The target is an ANTAR domain-containing protein from Nocardiaceae.

Target sequence: MDDELTRRLFALRDLPHFRRARERDSTATTTVSDFLTGSVDDDAALLVVLEQGAAAAVRSLDGVAHAGITATVDGHPFTVSPTDAVVFALDAQQYDLDDGPCLRALRTHSSLHFSHDEVARLWPTLAALAARAGVDRVHACALTVDEAAAGSVNLYAAGPPLSSAQVEAEDDLVCVLVDHLDTALWSYGRGRDLVAGVRRIGAAMADRRVVGIAVGILMVRDDLDMGEARALLEKAAAAAELPLVDVARRITEDS

Starting minibinder sequence: MSKRIKKRKRFLKALLKLFVPEISDEDLEFILDQYEKFLEHPENYEDKNPNSFMKLVFDILFED

All structures and binding effects described here are computed, not measured.

What happens when the binder's phenylalanine 11 goes to arginine, isoleucine 23 to arginine and glutamate 26 to aspartate? Phe11 rests on the target's Leu36 and Val176, Ile23 meets its Phe18, and Glu26 grazes its Arg8.

Result: Predicted binding is reduced, and the starting design remains the parent, the best design so far. No reliable pose emerges, but putting charges at hydrophobic contacts may be the cost.

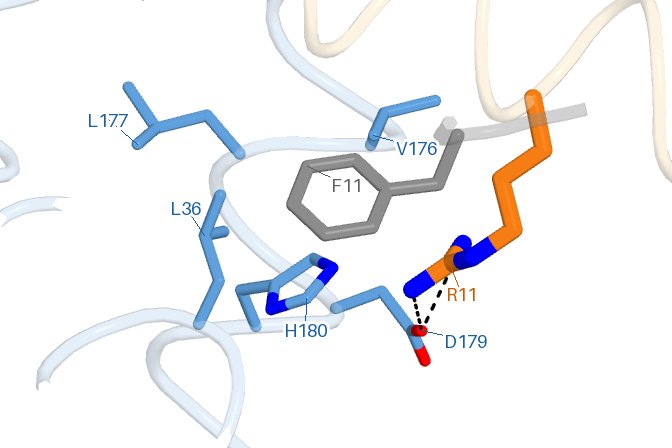
Phenylalanine 11 to arginine, with the old side chain gray, the new one orange and target residues, including Leu36 and Val176, blue. In every panel, a dashed line is a polar contact in that particular model; the description keeps to bonds found in a majority of the models.

How about phenylalanine 11 to leucine, glutamate 26 to tyrosine and leucine 61 to valine? Besides the contacts just described, this involves Leu61, which lies against target Leu9, Leu12 and Phe18 and makes a backbone hydrogen bond to Arg22.

Result: Predicted binding is greatly reduced, and the binder's placement is uncertain. Shorter, beta-branched valine may fill the hydrophobic site poorly, though the other mutations could contribute.

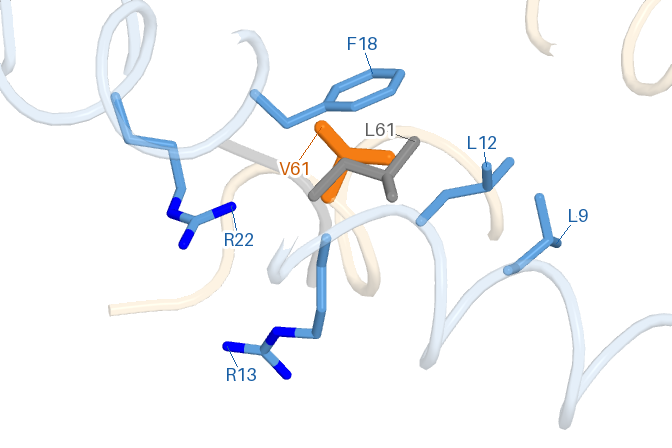
Leucine 61 to valine, near target Leu9, Leu12 and Phe18.

What follows from lysine 7 to isoleucine, aspartate 59 to serine and glutamate 63 to phenylalanine? Lys7 has no lasting contact, Asp59 hydrogen-bonds to target Ser33, and Glu63's backbone bonds to target Arg13.

Result: Predicted binding is essentially unchanged, so the parent stays. Ile7 reaches target Asp172, and Phe63 covers target Ser33, to which Ser59 makes no bond. Added packing may offset the lost hydrogen bond.

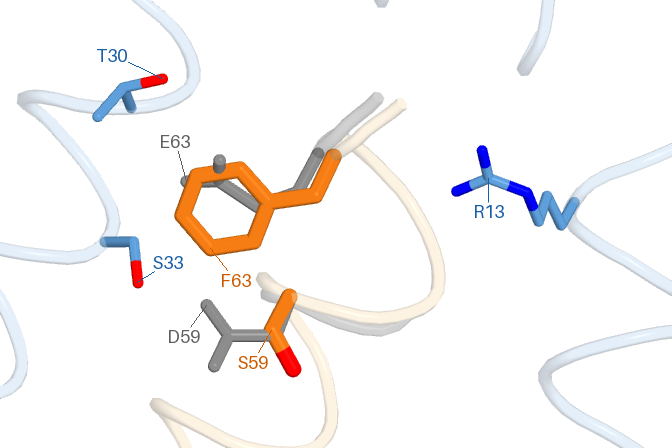
Glutamate 63 to phenylalanine and aspartate 59 to serine, with target Arg13, Thr30 and Ser33.

What if glutamate 63 to phenylalanine comes with valine 20 to isoleucine and glutamine 34 to serine? Val20 touches target His17 and Phe18 from a loop, and Gln34 meets target Leu5 from the second helix.

Result: This design has reduced predicted binding and no dependable pose. Since Phe63 was tolerated before, suspicion falls on the extra bulk at position 20 or the shorter side chain at 34.

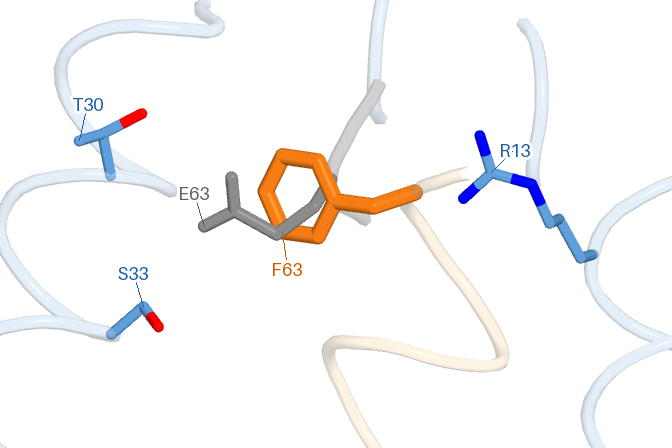
Glutamate 63 to phenylalanine, beside target Arg13, Thr30 and Ser33.

How does the binder take arginine 4 to phenylalanine, glutamate 22 to tyrosine, phenylalanine 58 to tyrosine and isoleucine 60 to tryptophan? Arg4 has no regular partner. On the target, Glu22 pairs with Arg20, Phe58 touches Leu36, and Ile60 meets Thr6, Leu9 and Phe10.

Result: Predicted binding is sharply reduced. Without a trustworthy pose, a lost salt bridge and crowding by larger rings are only plausible causes.

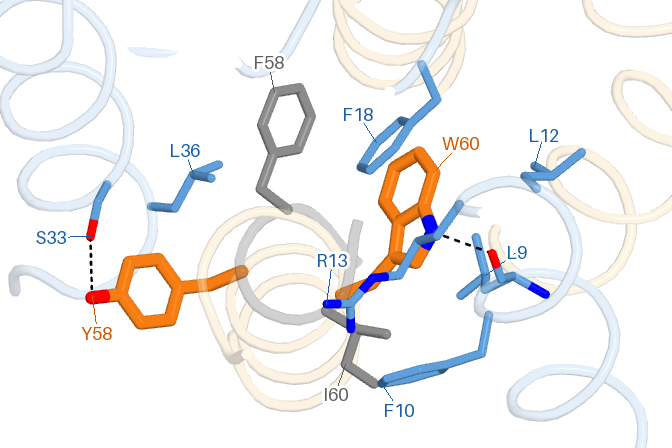
Isoleucine 60 to tryptophan and phenylalanine 58 to tyrosine, with target Leu9, Phe10 and Leu36.

What comes of arginine 8 to leucine, glutamine 34 to serine, tyrosine 45 to serine and methionine 54 to isoleucine? Arg8 skims target Asp179, His180 and Thr183, and Tyr45 has no stable contact. Gln34 and Met54 touch target Leu5 and Leu36, respectively.

Result: Predicted binding stays about the same, and the parent is kept. Ser34 and Ile54 preserve the packing, while Leu8 and Ser45 hold no contact, which probably explains the indifference.

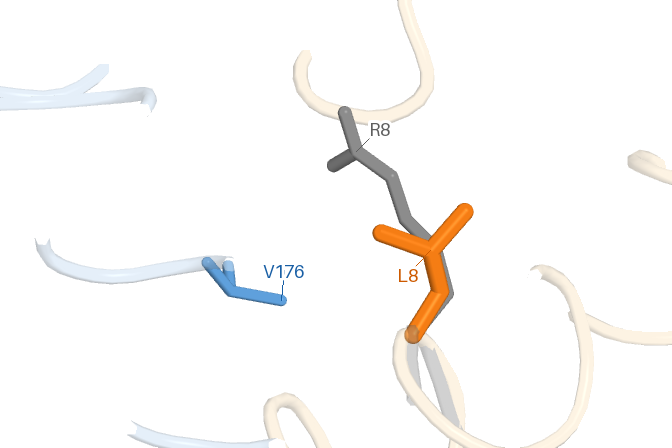
Arginine 8 to leucine, shown with target Val176.

What about lysine 7 to methionine, alanine 14 to serine and valine 20 to alanine? Of these, only Val20 consistently touches the target, at His17 and Phe18.

Result: Predicted binding is improved, and this design becomes the parent. Met7 lies against target Asp172 and Cys175, Ala20 keeps target Phe18, and Ser14 finds no partner. Binder Phe58 also gains target Thr29 and Ser33. Methionine's reach and a slimmer loop may help the binder settle, but neither is tested alone.

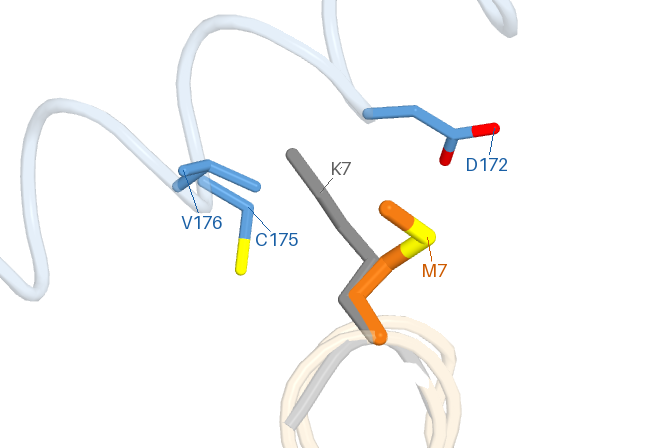
Lysine 7 to methionine, with target Asp172, Cys175 and Val176.

What is the effect of glutamate 22 to aspartate, valine 57 to phenylalanine, leucine 61 to isoleucine and aspartate 64 to glutamate? Glu22 pairs with target Arg20, Val57 and Leu61 share target Leu9, and Asp64 brushes target Arg13 and Arg22.

Result: Predicted binding is greatly reduced, with no clear pose. Even conservative swaps alter reach and branching, which may matter at positions 22 and 61, and Phe57 may be too large.

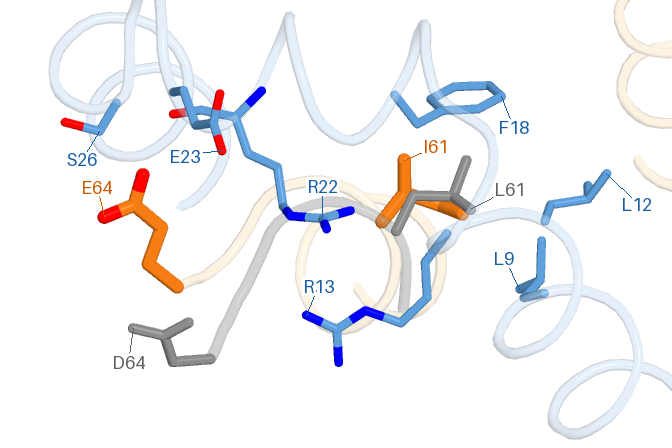
Leucine 61 to isoleucine and aspartate 64 to glutamate, near target Leu9, Arg13, Phe18 and Arg22.

How do arginine 4 to glutamate, phenylalanine 30 to isoleucine, phenylalanine 53 to histidine and leucine 61 to serine fare? Arg4 now forms salt bridges with target Asp179 and Asp182, both phenylalanines touch target Leu5, and Leu61 occupies its hydrophobic site.

Result: They leave predicted binding much reduced and the pose unresolved. Charge repulsion at position 4 and the loss of hydrophobic surface are both reasonable suspects.

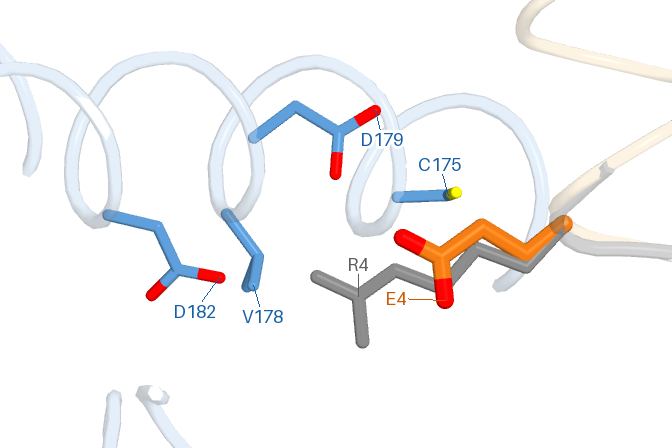
Arginine 4 to glutamate, near target Asp179 and Asp182.

What happens with phenylalanine 19 to valine, glutamate 26 to leucine and asparagine 51 to serine? On the target, Phe19 covers Ala28, Thr29 and Val32, Glu26 grazes Arg8, and Asn51 touches Leu36 and hydrogen-bonds to Thr183.

Result: Predicted binding is reduced. The new contacts cannot be assigned, but valine probably cannot span the surface that the ring covers.

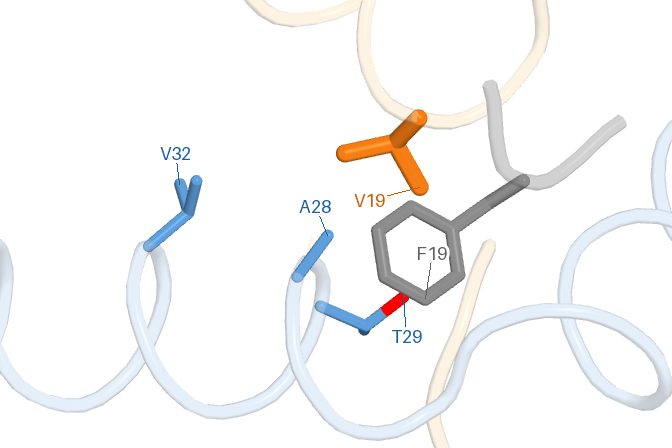
Phenylalanine 19 to valine, with target Ala28, Thr29 and Val32.

What if leucine 18 goes to alanine, glutamine 34 to serine, isoleucine 60 to phenylalanine and glutamate 63 to leucine? Leu18 lacks a steady partner. On the target, Gln34 meets Leu5, Ile60 meets Leu9 and Phe10, and Glu63 touches Thr29 and Ser33 and bonds to Arg13 and Thr30.

Result: With improved predicted binding, this design is the new parent. Phe60 adds packing against target Arg13. Leu63 keeps target Thr29 and the backbone bond to Arg13 but loses Thr30 and Ser33, while positions 18 and 34 behave as before. More hydrophobic surface near the binder's C-terminus may help, though the credit cannot be divided.

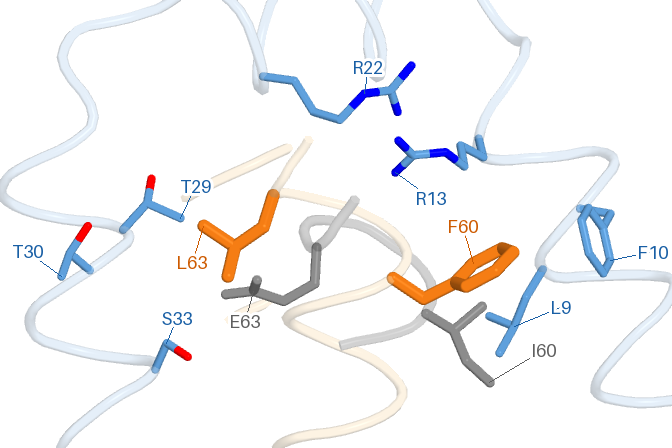
Glutamate 63 to leucine and isoleucine 60 to phenylalanine, with target Leu9, Phe10, Arg13 and Thr29.

Where do arginine 10 to glutamine, leucine 15 to valine, proline 50 to isoleucine and leucine 61 to glutamine lead? Arg10 and Pro50 only skim the target, Leu15 touches its Val32, and Leu61 still meets its Leu9, Leu12 and Phe18.

Result: Predicted binding is strongly reduced, and no convincing complex forms. A polar amide likely suits the Leu61 site poorly, although other mutations accompany it.

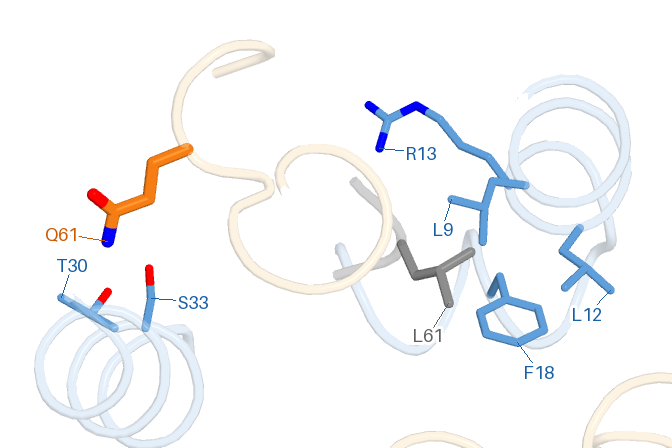
Leucine 61 to glutamine, among target Leu9, Leu12, Arg13 and Phe18.

How about phenylalanine 19 to methionine, glutamate 22 to aspartate, lysine 55 to valine and phenylalanine 60 to tyrosine? On the target, Phe19 covers the Val32 patch, Glu22 pairs with Arg20, Lys55 hydrogen-bonds to Ser33, and Phe60 meets Leu9, Phe10 and Arg13.

Result: Predicted binding is greatly reduced, leaving the pose in doubt. Valine cannot make lysine's side-chain hydrogen bonds, and tyrosine may bury a hydroxyl, but neither effect is isolated.

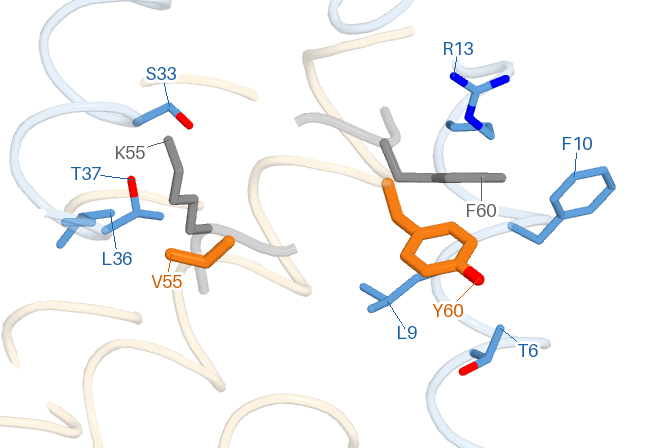
Phenylalanine 60 to tyrosine and lysine 55 to valine, with target Leu9, Phe10, Ser33 and Thr37.

What follows from phenylalanine 19 to lysine, phenylalanine 30 to isoleucine, asparagine 51 to glycine and lysine 55 to glutamine? Phe19 and Lys55 sit as before, Phe30 lies along target Glu4, Leu5 and Arg8, and Asn51 bonds to target His180.

Result: The design shows heavily reduced predicted binding and cannot be placed reliably. Lysine may be unwelcome on a largely nonpolar patch, and glycine may loosen the third helix.

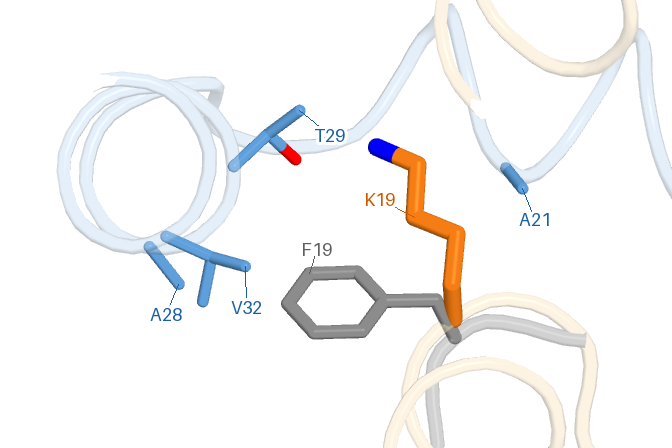
Phenylalanine 19 to lysine, near target Ala21, Ala28, Thr29 and Val32.

What do arginine 8 to valine, aspartate 27 to glutamate and tyrosine 45 to phenylalanine do? Binder Arg8 now pairs with target Asp179, Asp27 pairs with the target's own Arg8, and Tyr45 brushes target Asp2.

Result: Predicted binding is reduced. Both salt bridges disappear, Glu27 bonds to target His17 instead, and the binder shifts, taking Ser34 and Phe53 off target Leu5. Those charge pairs may help hold the parent in register.

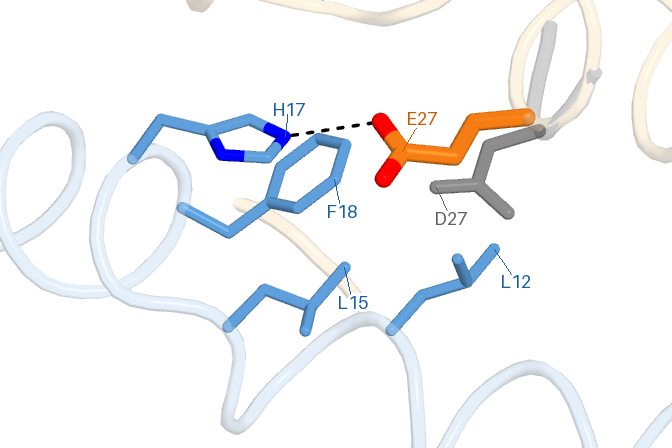
Aspartate 27 to glutamate, with target Leu12, His17 and Phe18.

What about glutamate 22 to glutamine, aspartate 27 to asparagine, aspartate 59 to threonine and phenylalanine 60 to valine? The acids engage target Arg20, Arg8 and Ser33, respectively, and Phe60 rests on target Leu9, Phe10 and Arg13.

Result: Predicted binding is reduced by a wide margin. Gln22 loses target Arg20, Asn27 trades its salt bridge for a hydrogen bond, and neither Thr59 nor Lys55 bonds to target Ser33. Val60 keeps the same partners, so the polar losses seem the likelier cause.

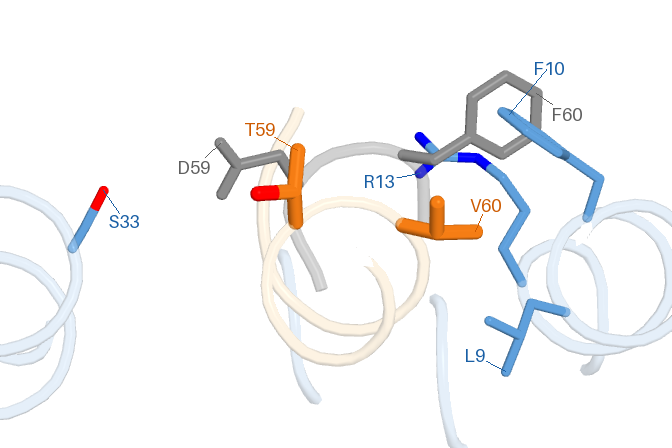
Phenylalanine 60 to valine and aspartate 59 to threonine, with target Leu9, Phe10, Arg13 and Ser33.

What comes of phenylalanine 11 to glutamate, tyrosine 35 to phenylalanine, leucine 56 to lysine and phenylalanine 60 to isoleucine? Binder Tyr35 has no lasting contact. On the target, Phe11 now touches Phe35 and Val176, Leu56 meets Met1, and Phe60 meets Leu9, Phe10 and Arg13.

Result: Predicted binding is greatly improved, and these mutations are kept. Glu11 hydrogen-bonds to target His180 and Thr183, binder Lys3 gains a salt bridge to target Asp146, and Met7 reaches target Thr183 and Trp186. Lys56 keeps target Met1, Ile60 gives up packing on target Arg13, and binder Phe35 makes no contact. The first helix seems to find a better seat, though no mutation is tested alone.

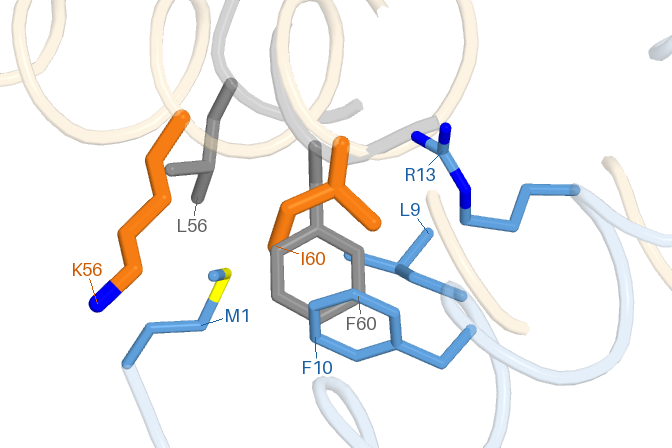
Phenylalanine 60 to isoleucine and leucine 56 to lysine, with target Met1, Leu9, Phe10 and Arg13.

That design is the best overall, with predicted binding greatly improved over the start: MSKRIKMRKRELKSLLKAFAPEISDEDLEFILDSFEKFLEHPENYEDKNPNSFMKKVFDILFLD

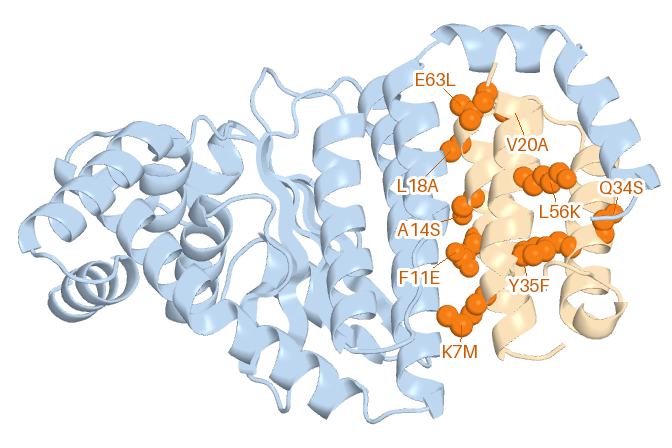
The final complex, with the target pale blue, the binder pale orange and side chains that differ from the start as orange spheres.

What does this target want from a binder? The predictions favor a hydrophobic core: leucine at binder position 61 against target Leu9, Leu12 and Phe18, isoleucine or phenylalanine at 60, and phenylalanines at 19 and 58 near target Val32 and at 30 and 53 on target Leu5.

Around that core, they favor matched polar groups: binder Glu22 and Asp27 for target Arg20 and Arg8, and binder Lys55 and Asp59 for target Ser33. Along the first helix, the best combination places Glu11 by target His180 and Thr183, Met7 on target Trp186, and Lys3 by target Asp146. Small residues are accepted at binder positions 18, 20 and 34.

The predictions disfavor replacing binder Leu61 or Phe19, resizing or neutralizing the acids at 22 and 27, and putting tryptophan or tyrosine at 60. Each of these mutations comes bundled with others, so the warnings are firmest where reduced predicted binding recurs, as at positions 19, 22 and 61.